Q: An arginine on one of the target's loops faces both CDR2 and CDR3 of this nanobody. The target is an NrtR DNA-binding winged helix domain-containing protein from Pseudomonadota.

Target sequence: MPVDELKNYSLAFDHEKIITAALHRLRQKTMYSLLPVYCLPETFTHGQLLEATEVILGQSIQRKSLIRRFEASGMFEDTGESVATGTRKARLWRRKPNVDFHFFSRNLLTD

Starting nanobody: QVQLVESGGGLVQAGGSLRLSCAASGRLGSNYAMGWFRQAPGKEREFVAAIEWSDGDTYYADSVKGRFTISRDNAKNTVYLQMNSLKPEDTAVYYCAADKYGGFPDFRLEDFDYWGQGTQVTVSS

This is the structural model for those sequences.
């Protein structure tokens, strides 16, 4: 929706400004961390993390870039369980207990 | 780091059989999947079969299901593809590949981290 059309709805504009600012902060954090994992169930697949990340960023990302971060973070462990999805079963992961949240020095979209 | 070396390709008559091998040098974690892709002249590389390292679950492309069998030997870090009832349309370069994470619901080329050099399989009519 064009910004000019939104100005005709002053009350809606105030809510849109707050939502837009919150989305920008969420996107910024997502570019430098695996924050989208907190939108997922306790156990999750790489595919679920990818989908959540792409929804937040509003664009497709390279799977390998996300997976390299996933591995490098040290935050996750293999549950040993899988769930049926499409053609292949997908491995379920969970966050390790007592591991600090990890921030990356490079933007995910430039990886 | 994992290096993959295929062997067992060759020329075979239609209806015949071949067994491909792929030896991995290096350590395969429990979350790896190993498998085979193939590329016929003028076509895109396509998924053939895969096996999960942790539990031995297998997956096959519809075009080979019932004719090809993938298996593994954990002690040798080796994956095998038994190809039976071969058809001329099975003619291709067969590539061994390994997916380090096994976390996505499909077998896309871009998800496989390690690749062999390929071995030619030619099925004559």
């Amino acid at each position: 929706m064009p910004v000019d059309e939104l100005k005709n709805y002053s009350l809606a504009f105030d809510h849109e400004k707050i939502i837009t600012a919150a989305l920008h902060r969420l996107r910024q954090k997502t570019m430098y961390s695996l924050l989208p994992v907190y939108c997922l169930p306790e156990t999750f697949t790489h595919g679920q993390l990818l989908e959540a990340t792409e929804v937040i960023l509003g664009q497709s990302i390279q799977r390998k870039s996300l997976i390299r971060r996933f591995e490098a973070s040290g935050m996750f462990e293999d549950t040993g369980e899988s769930v049926a999805t499409g053609t292949r079963k997908a491995r379920l992961w969970r966050r390790k207990p007592n591991v600090d949240f990890h921030f990356f020095s490079r933007n995910l979209l430039t990886d | 780091q994992v290096q993959l070396v295929e062997s067992g390709g060759g020329l075979v008559q239609a209806g015949g059989s071949l067994r491909l091998s792929c030896a991995a040098s290096g350590r395969l974690g429990s979350n790896y999947a190993m498998g085979w892709f193939r590329q016929a002249p003028g076509k895109e590389r396509e998924f053939v079969a895969a096996i999960e390292w942790s539990d031995g679950d297998t997956y096959y492309a519809d075009s080979v299901k019932g004719r090809f069998t993938i298996s593994r030997d954990n002690a040798k870090n080796t994956v095998y593809l038994q190809m039976n009832s071969l058809k001329p349309e099975d003619t291709a370069v067969y590539y061994c590949a390994a997916d380090k994470y096994g976390g996505f619901p499909d077998f896309r080329l871009e998800d496989f981290d390690y690749w062999g050099q390929g071995t030619q399989v030619t099925v004559s009519s």

What surrounds that arginine?

A: It is R88, near the target's T85, T87, K89 and R91. Helices supply the target's H46, G47, L50, R63, K64, I67 and E71. Numbering runs sequentially along each chain, without an antibody scheme. Every structure and effect on binding here comes from computation, not experiment. Each design's swaps are made on the reference, the best binder so far.

Q: What do G103->L and P105->R do to binding? In CDR3, G103 makes a backbone hydrogen bond with the target's G47, while P105 rests on target T85 and bonds to R88's backbone.

A: They weaken predicted binding greatly, and no reliable pose emerges. Leucine may crowd a close backbone approach, and arginine adds positive charge near the target's R88.

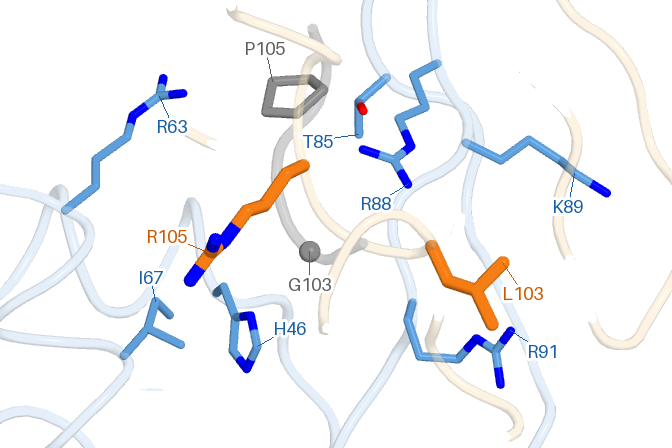
G103->L and P105->R laid onto the earlier pose near target H46, T85 and R88, with old side chains gray, new ones orange and target residues blue. Only one of the repeated predictions is pictured each time, with dashes for its possible hydrogen bonds; the text counts only contacts that most of the models share.

Q: Thinking about Y59->W, K100->Y and F112->E. Y59 in CDR2 lies against the target's T87 and R88 and bonds to K89's backbone, K100 pairs with target E71, and F112 grazes target K64. Worth it?

A: Probably not; binding is predicted to fall. The pose is uncertain, but tyrosine cannot keep the salt bridge to target E71, which may contribute.

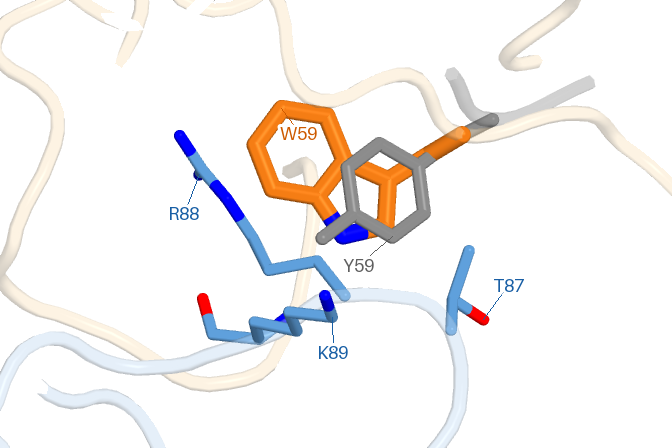
Y59->W beside target T87, R88 and K89.

Q: Would you expect K100->R, Y101->F and P105->D to help engage the target? Alongside the K100 and P105 contacts, Y101 touches the target's H46, I67 and E71, hydrogen-bonding to the last.

A: Yes, they should help, and this becomes the reference. R100 keeps the salt bridge. F101 gives up the hydrogen bond but reaches target W93. D105 hydrogen-bonds to target T85 and gains backbone bonds with T87, though the binder's S54 lets go of target R91. A closer polar fit along the target loop may explain the gain, but no swap is isolated.

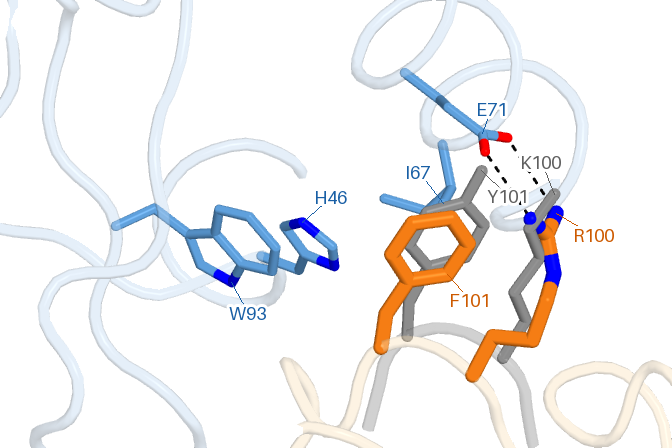
Y101->F and K100->R among target H46, I67, E71 and W93.

Q: What do A33->L and M34->I in CDR1 do? A33 only brushes the target's R88, and M34 makes no lasting contact.

A: They strengthen predicted binding and are carried forward. L33 packs against target R88, as does D105 now, while F107 replaces Y59 against target T87. Leucine plausibly covers the hydrocarbon stretch of the arginine. I34 still has no steady contact, so any effect is probably indirect.

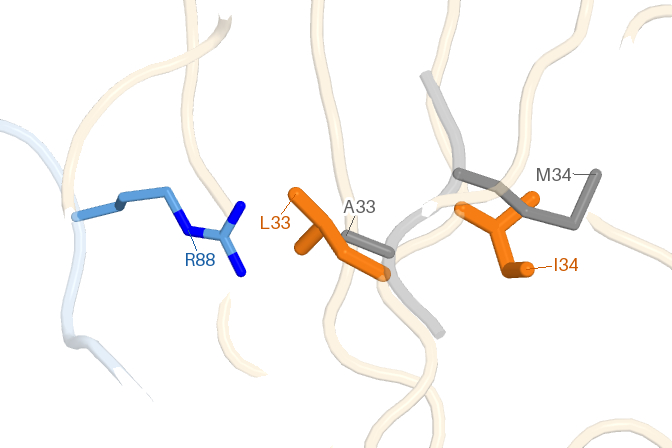
A33->L and M34->I near target R88.

Q: Thinking about G102->A, G103->A and F104->Y. The glycines make backbone bonds with the target's R91 and H46, respectively, and F104 covers target H46, G47, L50, R63 and I67. Worth it?

A: Probably not; a drop in binding is predicted. Y104 keeps that patch and adds a backbone bond to target R88, and A103 touches target H46 and I67. Both glycine bonds disappear, however, suggesting that the methyl groups disturb the turn.

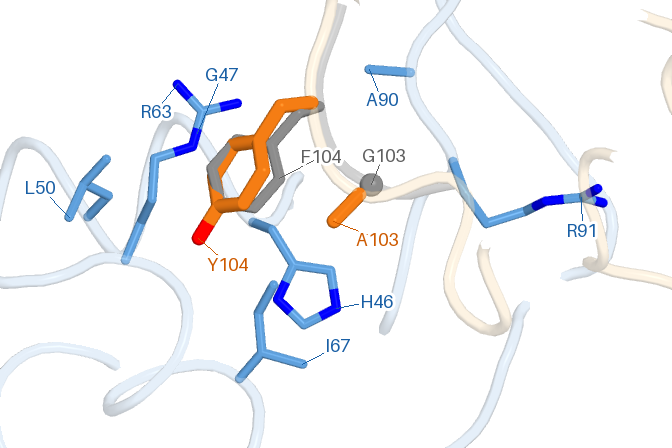
F104->Y and G103->A near target H46, L50, R63 and I67.

Q: Would you expect E52->Q, G102->D and F104->Y to help? E52 in CDR2 forms a salt bridge with the target's R88 and touches K89. G102 bonds to target R91's backbone, and F104 covers the helical patch.

A: Yes, they should help, giving a new reference with a shifted pose. Q52 hydrogen-bonds to target R88. D102 bonds to the target's H46 and R91's backbone and touches A90. Y104 keeps target G47 and R63 and makes a backbone bond to R88, while F101 now covers the patch F104 occupied. The binder's S30 gains hydrogen bonds to target D78 and R91. Since Y104 also appears in the preceding, weaker design, the combination seems to matter.

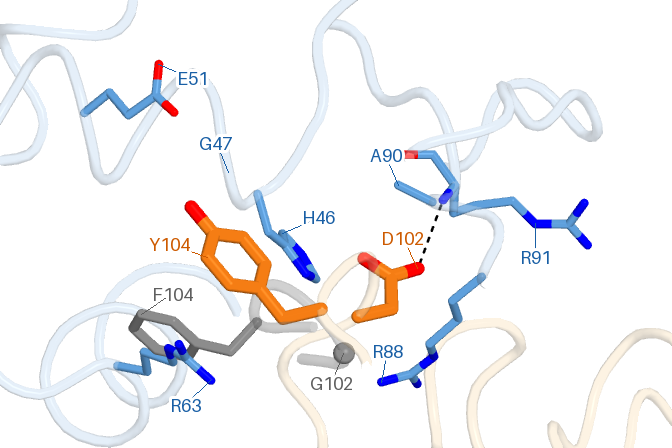
F104->Y and G102->D near target H46, R63, R88 and R91, with the old binder laid onto the new pose.

Q: What do S30->A, D102->S and D111->E do? S30 bonds to the target's D78 and R91, D102 to its H46 and R91, and D111 pairs with its R63.

A: They weaken predicted binding sharply, leaving no dependable pose. Alanine lacks the bonding hydroxyl, serine removes a negative charge from a basic neighbourhood, and glutamate lengthens a salt-bridge partner. Any could contribute.

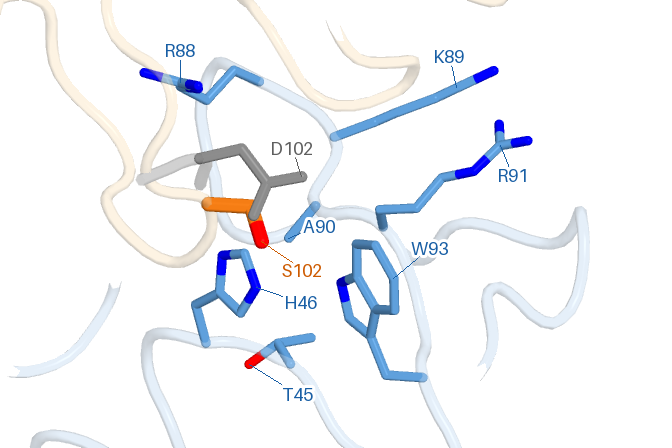
D102->S near target H46, A90 and R91.

Q: Thinking about N31->T and L33->F in CDR1. N31 rests on the target's H46 and W93, and L33 on its R88. Worth it?

A: Probably not; predicted binding falls steeply, with no convincing pose. Threonine branches close to the backbone, and a rigid ring may not fit where leucine does.

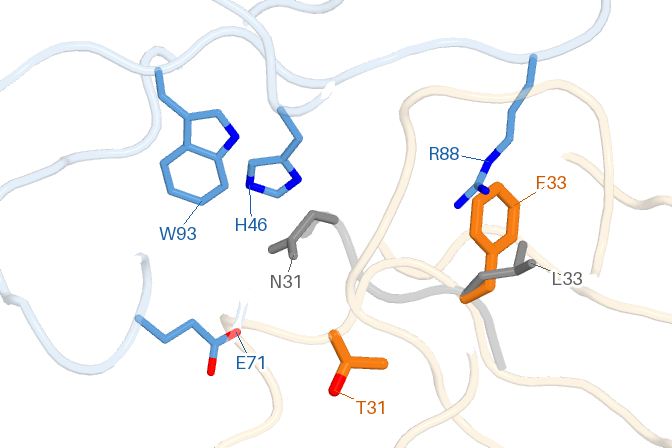
N31->T and L33->F laid onto the earlier pose near target H46, R88 and W93.

Q: Would you expect F101->Y, R108->M and D111->E to help? F101 fills the patch around the target's L50 and I67, R108 sits near the like-charged target R63, and D111 pairs with that arginine.

A: No, they should hinder engagement badly, and the pose is unresolved. Removing a repulsion sounds useful, but a hydroxyl on the largely nonpolar patch, or the longer acid, may outweigh it.

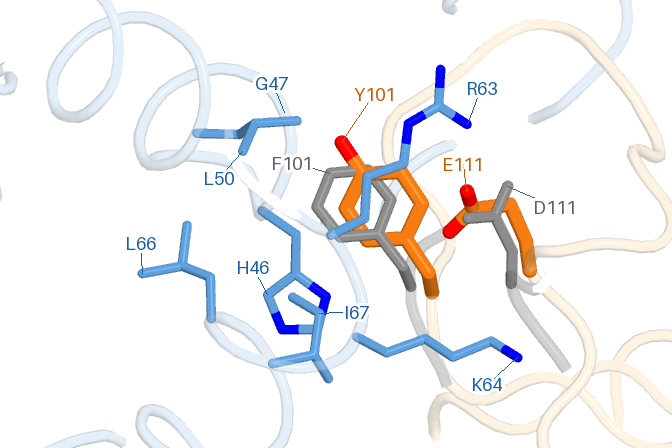
F101->Y and D111->E near target L50, R63 and I67.

Q: What do Y32->I, Q52->I and G103->P do? Y32 hydrogen-bonds to the target's E71, Q52 to its R88, and G103's backbone now bonds to its T85 and K89.

A: They greatly weaken predicted binding, and no trustworthy pose remains. Isoleucine side chains cannot hydrogen-bond, and proline restricts the backbone and lacks an amide hydrogen, so all three contacts are at risk.

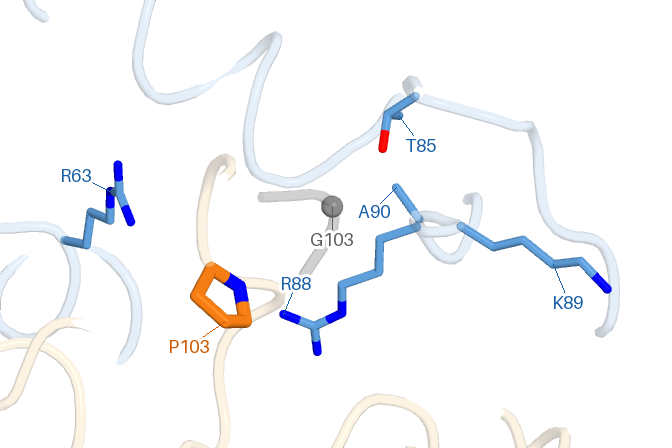
G103->P laid onto the earlier pose near target T85, R88 and K89.

Q: Thinking about the reversions L33->A, D102->G and Y104->F. L33 touches the target's R88, D102 bonds to its H46 and R91, and Y104 meets its G47, R63 and R88. Worth it?

A: Probably not; a large loss is predicted. The pose shifts, with F104 back on the helical patch, G102 keeping a backbone bond to target R91, and A33 hardly reaching target R88. N31 takes over S30's bonds to target D78 and R91. Q52 is still present, so it apparently cannot sustain the gains without these partners.

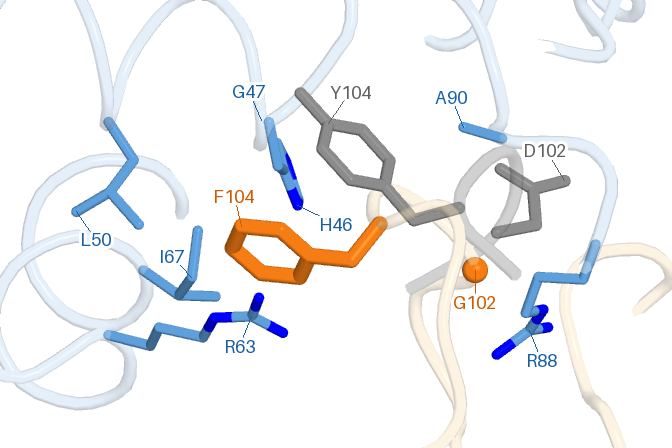
Y104->F and D102->G near target H46, L50, R63 and R88, with the old binder laid onto the new pose.

Q: Would you expect Y32->F, D111->Q and D113->G to help? Y32 bonds to the target's E71, D111 pairs with its R63, and D113 touches its K64.

A: No, they should hinder engagement severely, and the binder cannot be placed reliably. Losing a bonding hydroxyl and acids that face basic residues is a plausible cause.

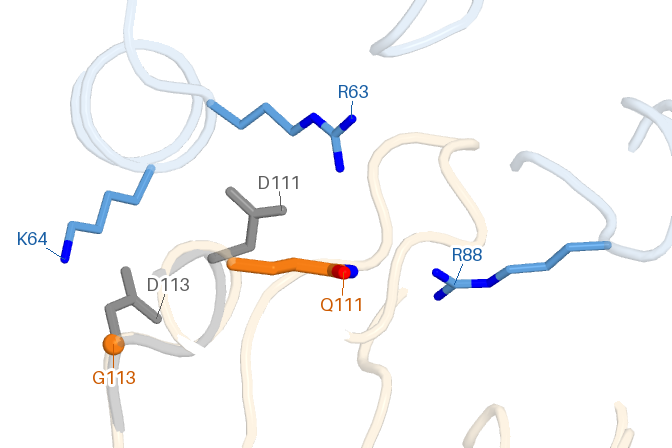
D111->Q and D113->G laid onto the earlier pose near target R63 and K64.

Q: What do L33->F, Q52->Y and F101->A do? L33 and Q52 both contact the target's R88, and F101 covers the helical patch.

A: They weaken predicted binding drastically, with no settled pose. The new rings may crowd target R88, while alanine is too small to cover the patch.

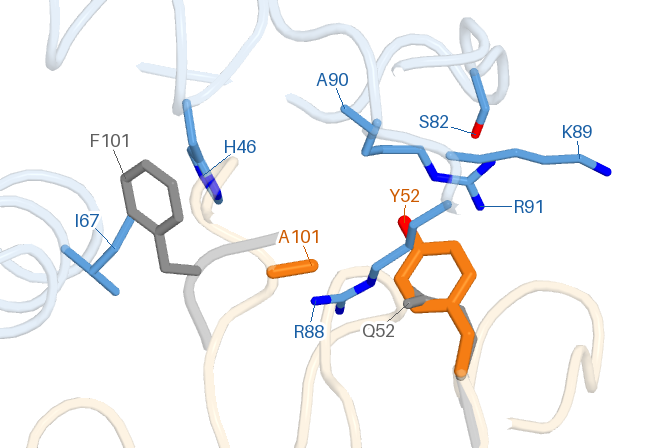
F101->A and Q52->Y laid onto the earlier pose near target H46, I67 and R88.

Q: Thinking about S30->L and G103->T. S30 bonds to the target's D78 and R91, and G103 to its T85 and K89. Worth it?

A: Probably not; binding is predicted to fall a long way. L30 merely touches target D78. T103 meets target H46, G47 and L50 and bonds to R63, and D99 gains salt bridges to target R63 and R88. Yet the original bonds go, as do Y32's to target E71 and Q52's to target R88. The new contacts apparently do not compensate.

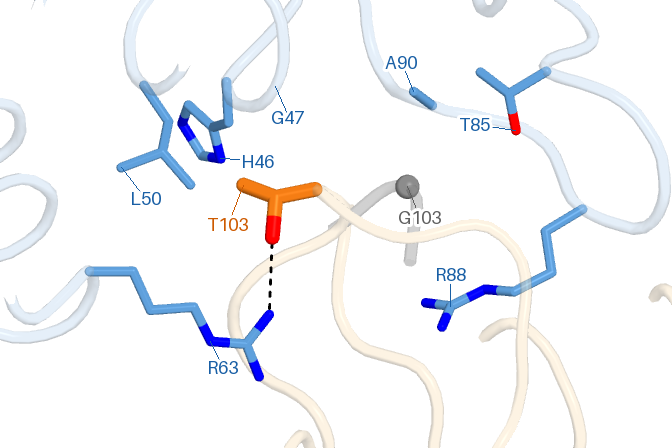
G103->T among target H46, G47, L50 and R63.

Q: Would you expect S30->T, S54->N and Y104->L to help? S30 bonds to the target's D78 and R91, S54 skims its R91, and Y104 lies against its G47 and R63 with a backbone bond to R88.

A: No, they should hinder engagement greatly, and the pose is doubtful. Leucine may not replace a flat ring there, and threonine's methyl could misalign its hydroxyl.

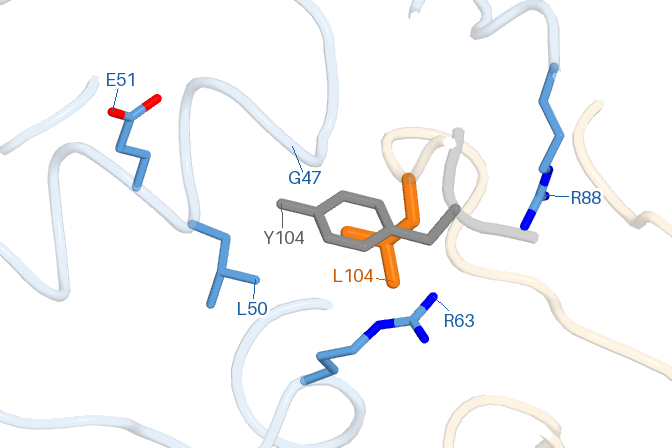
Y104->L near target G47, R63 and R88.

Q: What do D57->E, R100->T and G103->D do? D57 grazes the target's K89. R100 touches its I67 and pairs with E71, though near the positive R68, and G103 bonds to its T85 and K89.

A: They weaken predicted binding heavily, without a credible pose. Threonine forfeits the salt bridge, and position 103 may lack room for a side chain.

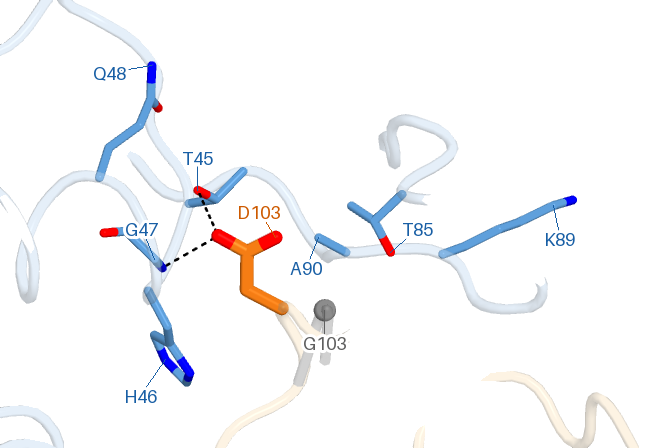
G103->D near target H46, T85 and K89.

Q: Thinking about F101->L and D106->T. F101 covers the helical patch, and D106 pairs with the target's R63. Worth it?

A: Probably not; a steep fall is predicted, and no clear pose results. Leucine stays hydrophobic but offers less flat surface, and threonine loses the charge pairing. Either could be responsible.

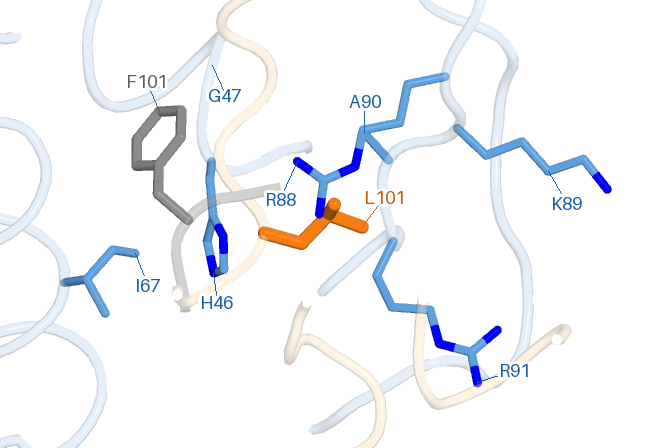
F101->L laid onto the earlier pose near target H46, G47 and I67.

Q: Would you expect L33->Y, F101->V and G103->I to help? L33 rests on the target's R88, F101 on the helical patch, and G103 bonds to target T85 and K89.

A: No, they should hinder engagement markedly, leaving the pose undetermined. The likely trouble is added bulk at 33 and 103 and too little at 101.

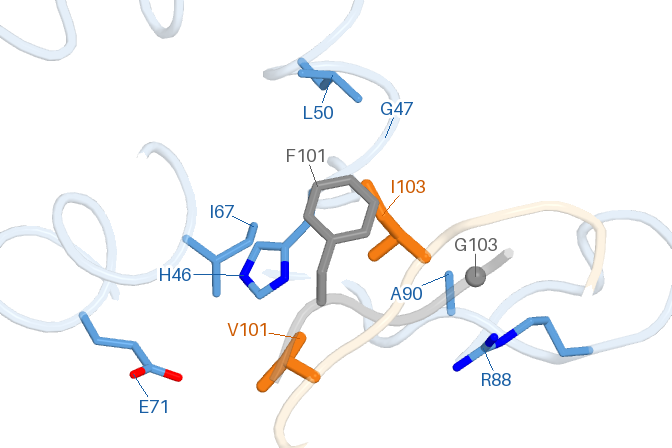
F101->V and G103->I near target H46, L50, I67 and R88.

Q: Which design comes out best overall?

A: The one carrying A33->L, M34->I, E52->Q, K100->R, Y101->F, G102->D, F104->Y and P105->D. Its predicted binding is far better than the start's, with moderate confidence in the interface.

Final sequence: QVQLVESGGGLVQAGGSLRLSCAASGRLGSNYLIGWFRQAPGKEREFVAAIQWSDGDTYYADSVKGRFTISRDNAKNTVYLQMNSLKPEDTAVYYCAADRFDGYDDFRLEDFDYWGQGTQVTVSS

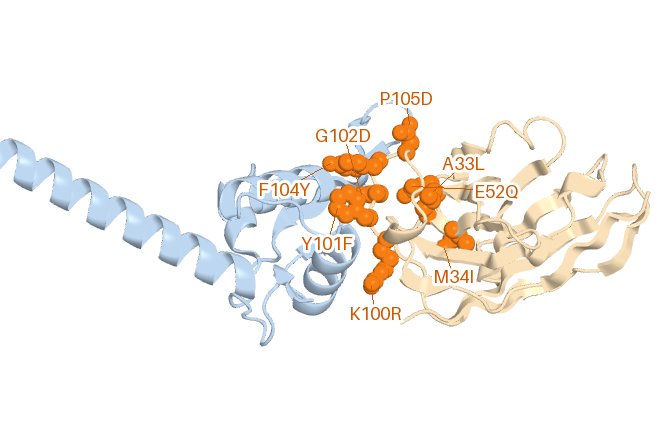
The whole final complex, with the target pale blue, the binder pale orange and side chains that differ from the start as orange spheres.

Q: What does this target want from a binder?

A: The predictions favor a CDR3 with phenylalanine at 101 on the target's H46, L50 and I67 patch, aspartate at 102 bonding to target H46 and R91, glycine at 103, and tyrosine at 104 against target G47 and R63. Around the target's R88 they favor leucine at 33 and glutamine at 52, with D105 bonding to neighbouring target T87. At the edges, S30 bonds to target D78 and R91, Y32 and R100 hold target E71, and the acids D55, D106 and D111 pair with target K89 or R63.

They disfavor side chains at 103, rings at 33, smaller residues at 101, and removing the acids facing target R63. Because the swaps come in groups, these preferences are inferences from combinations.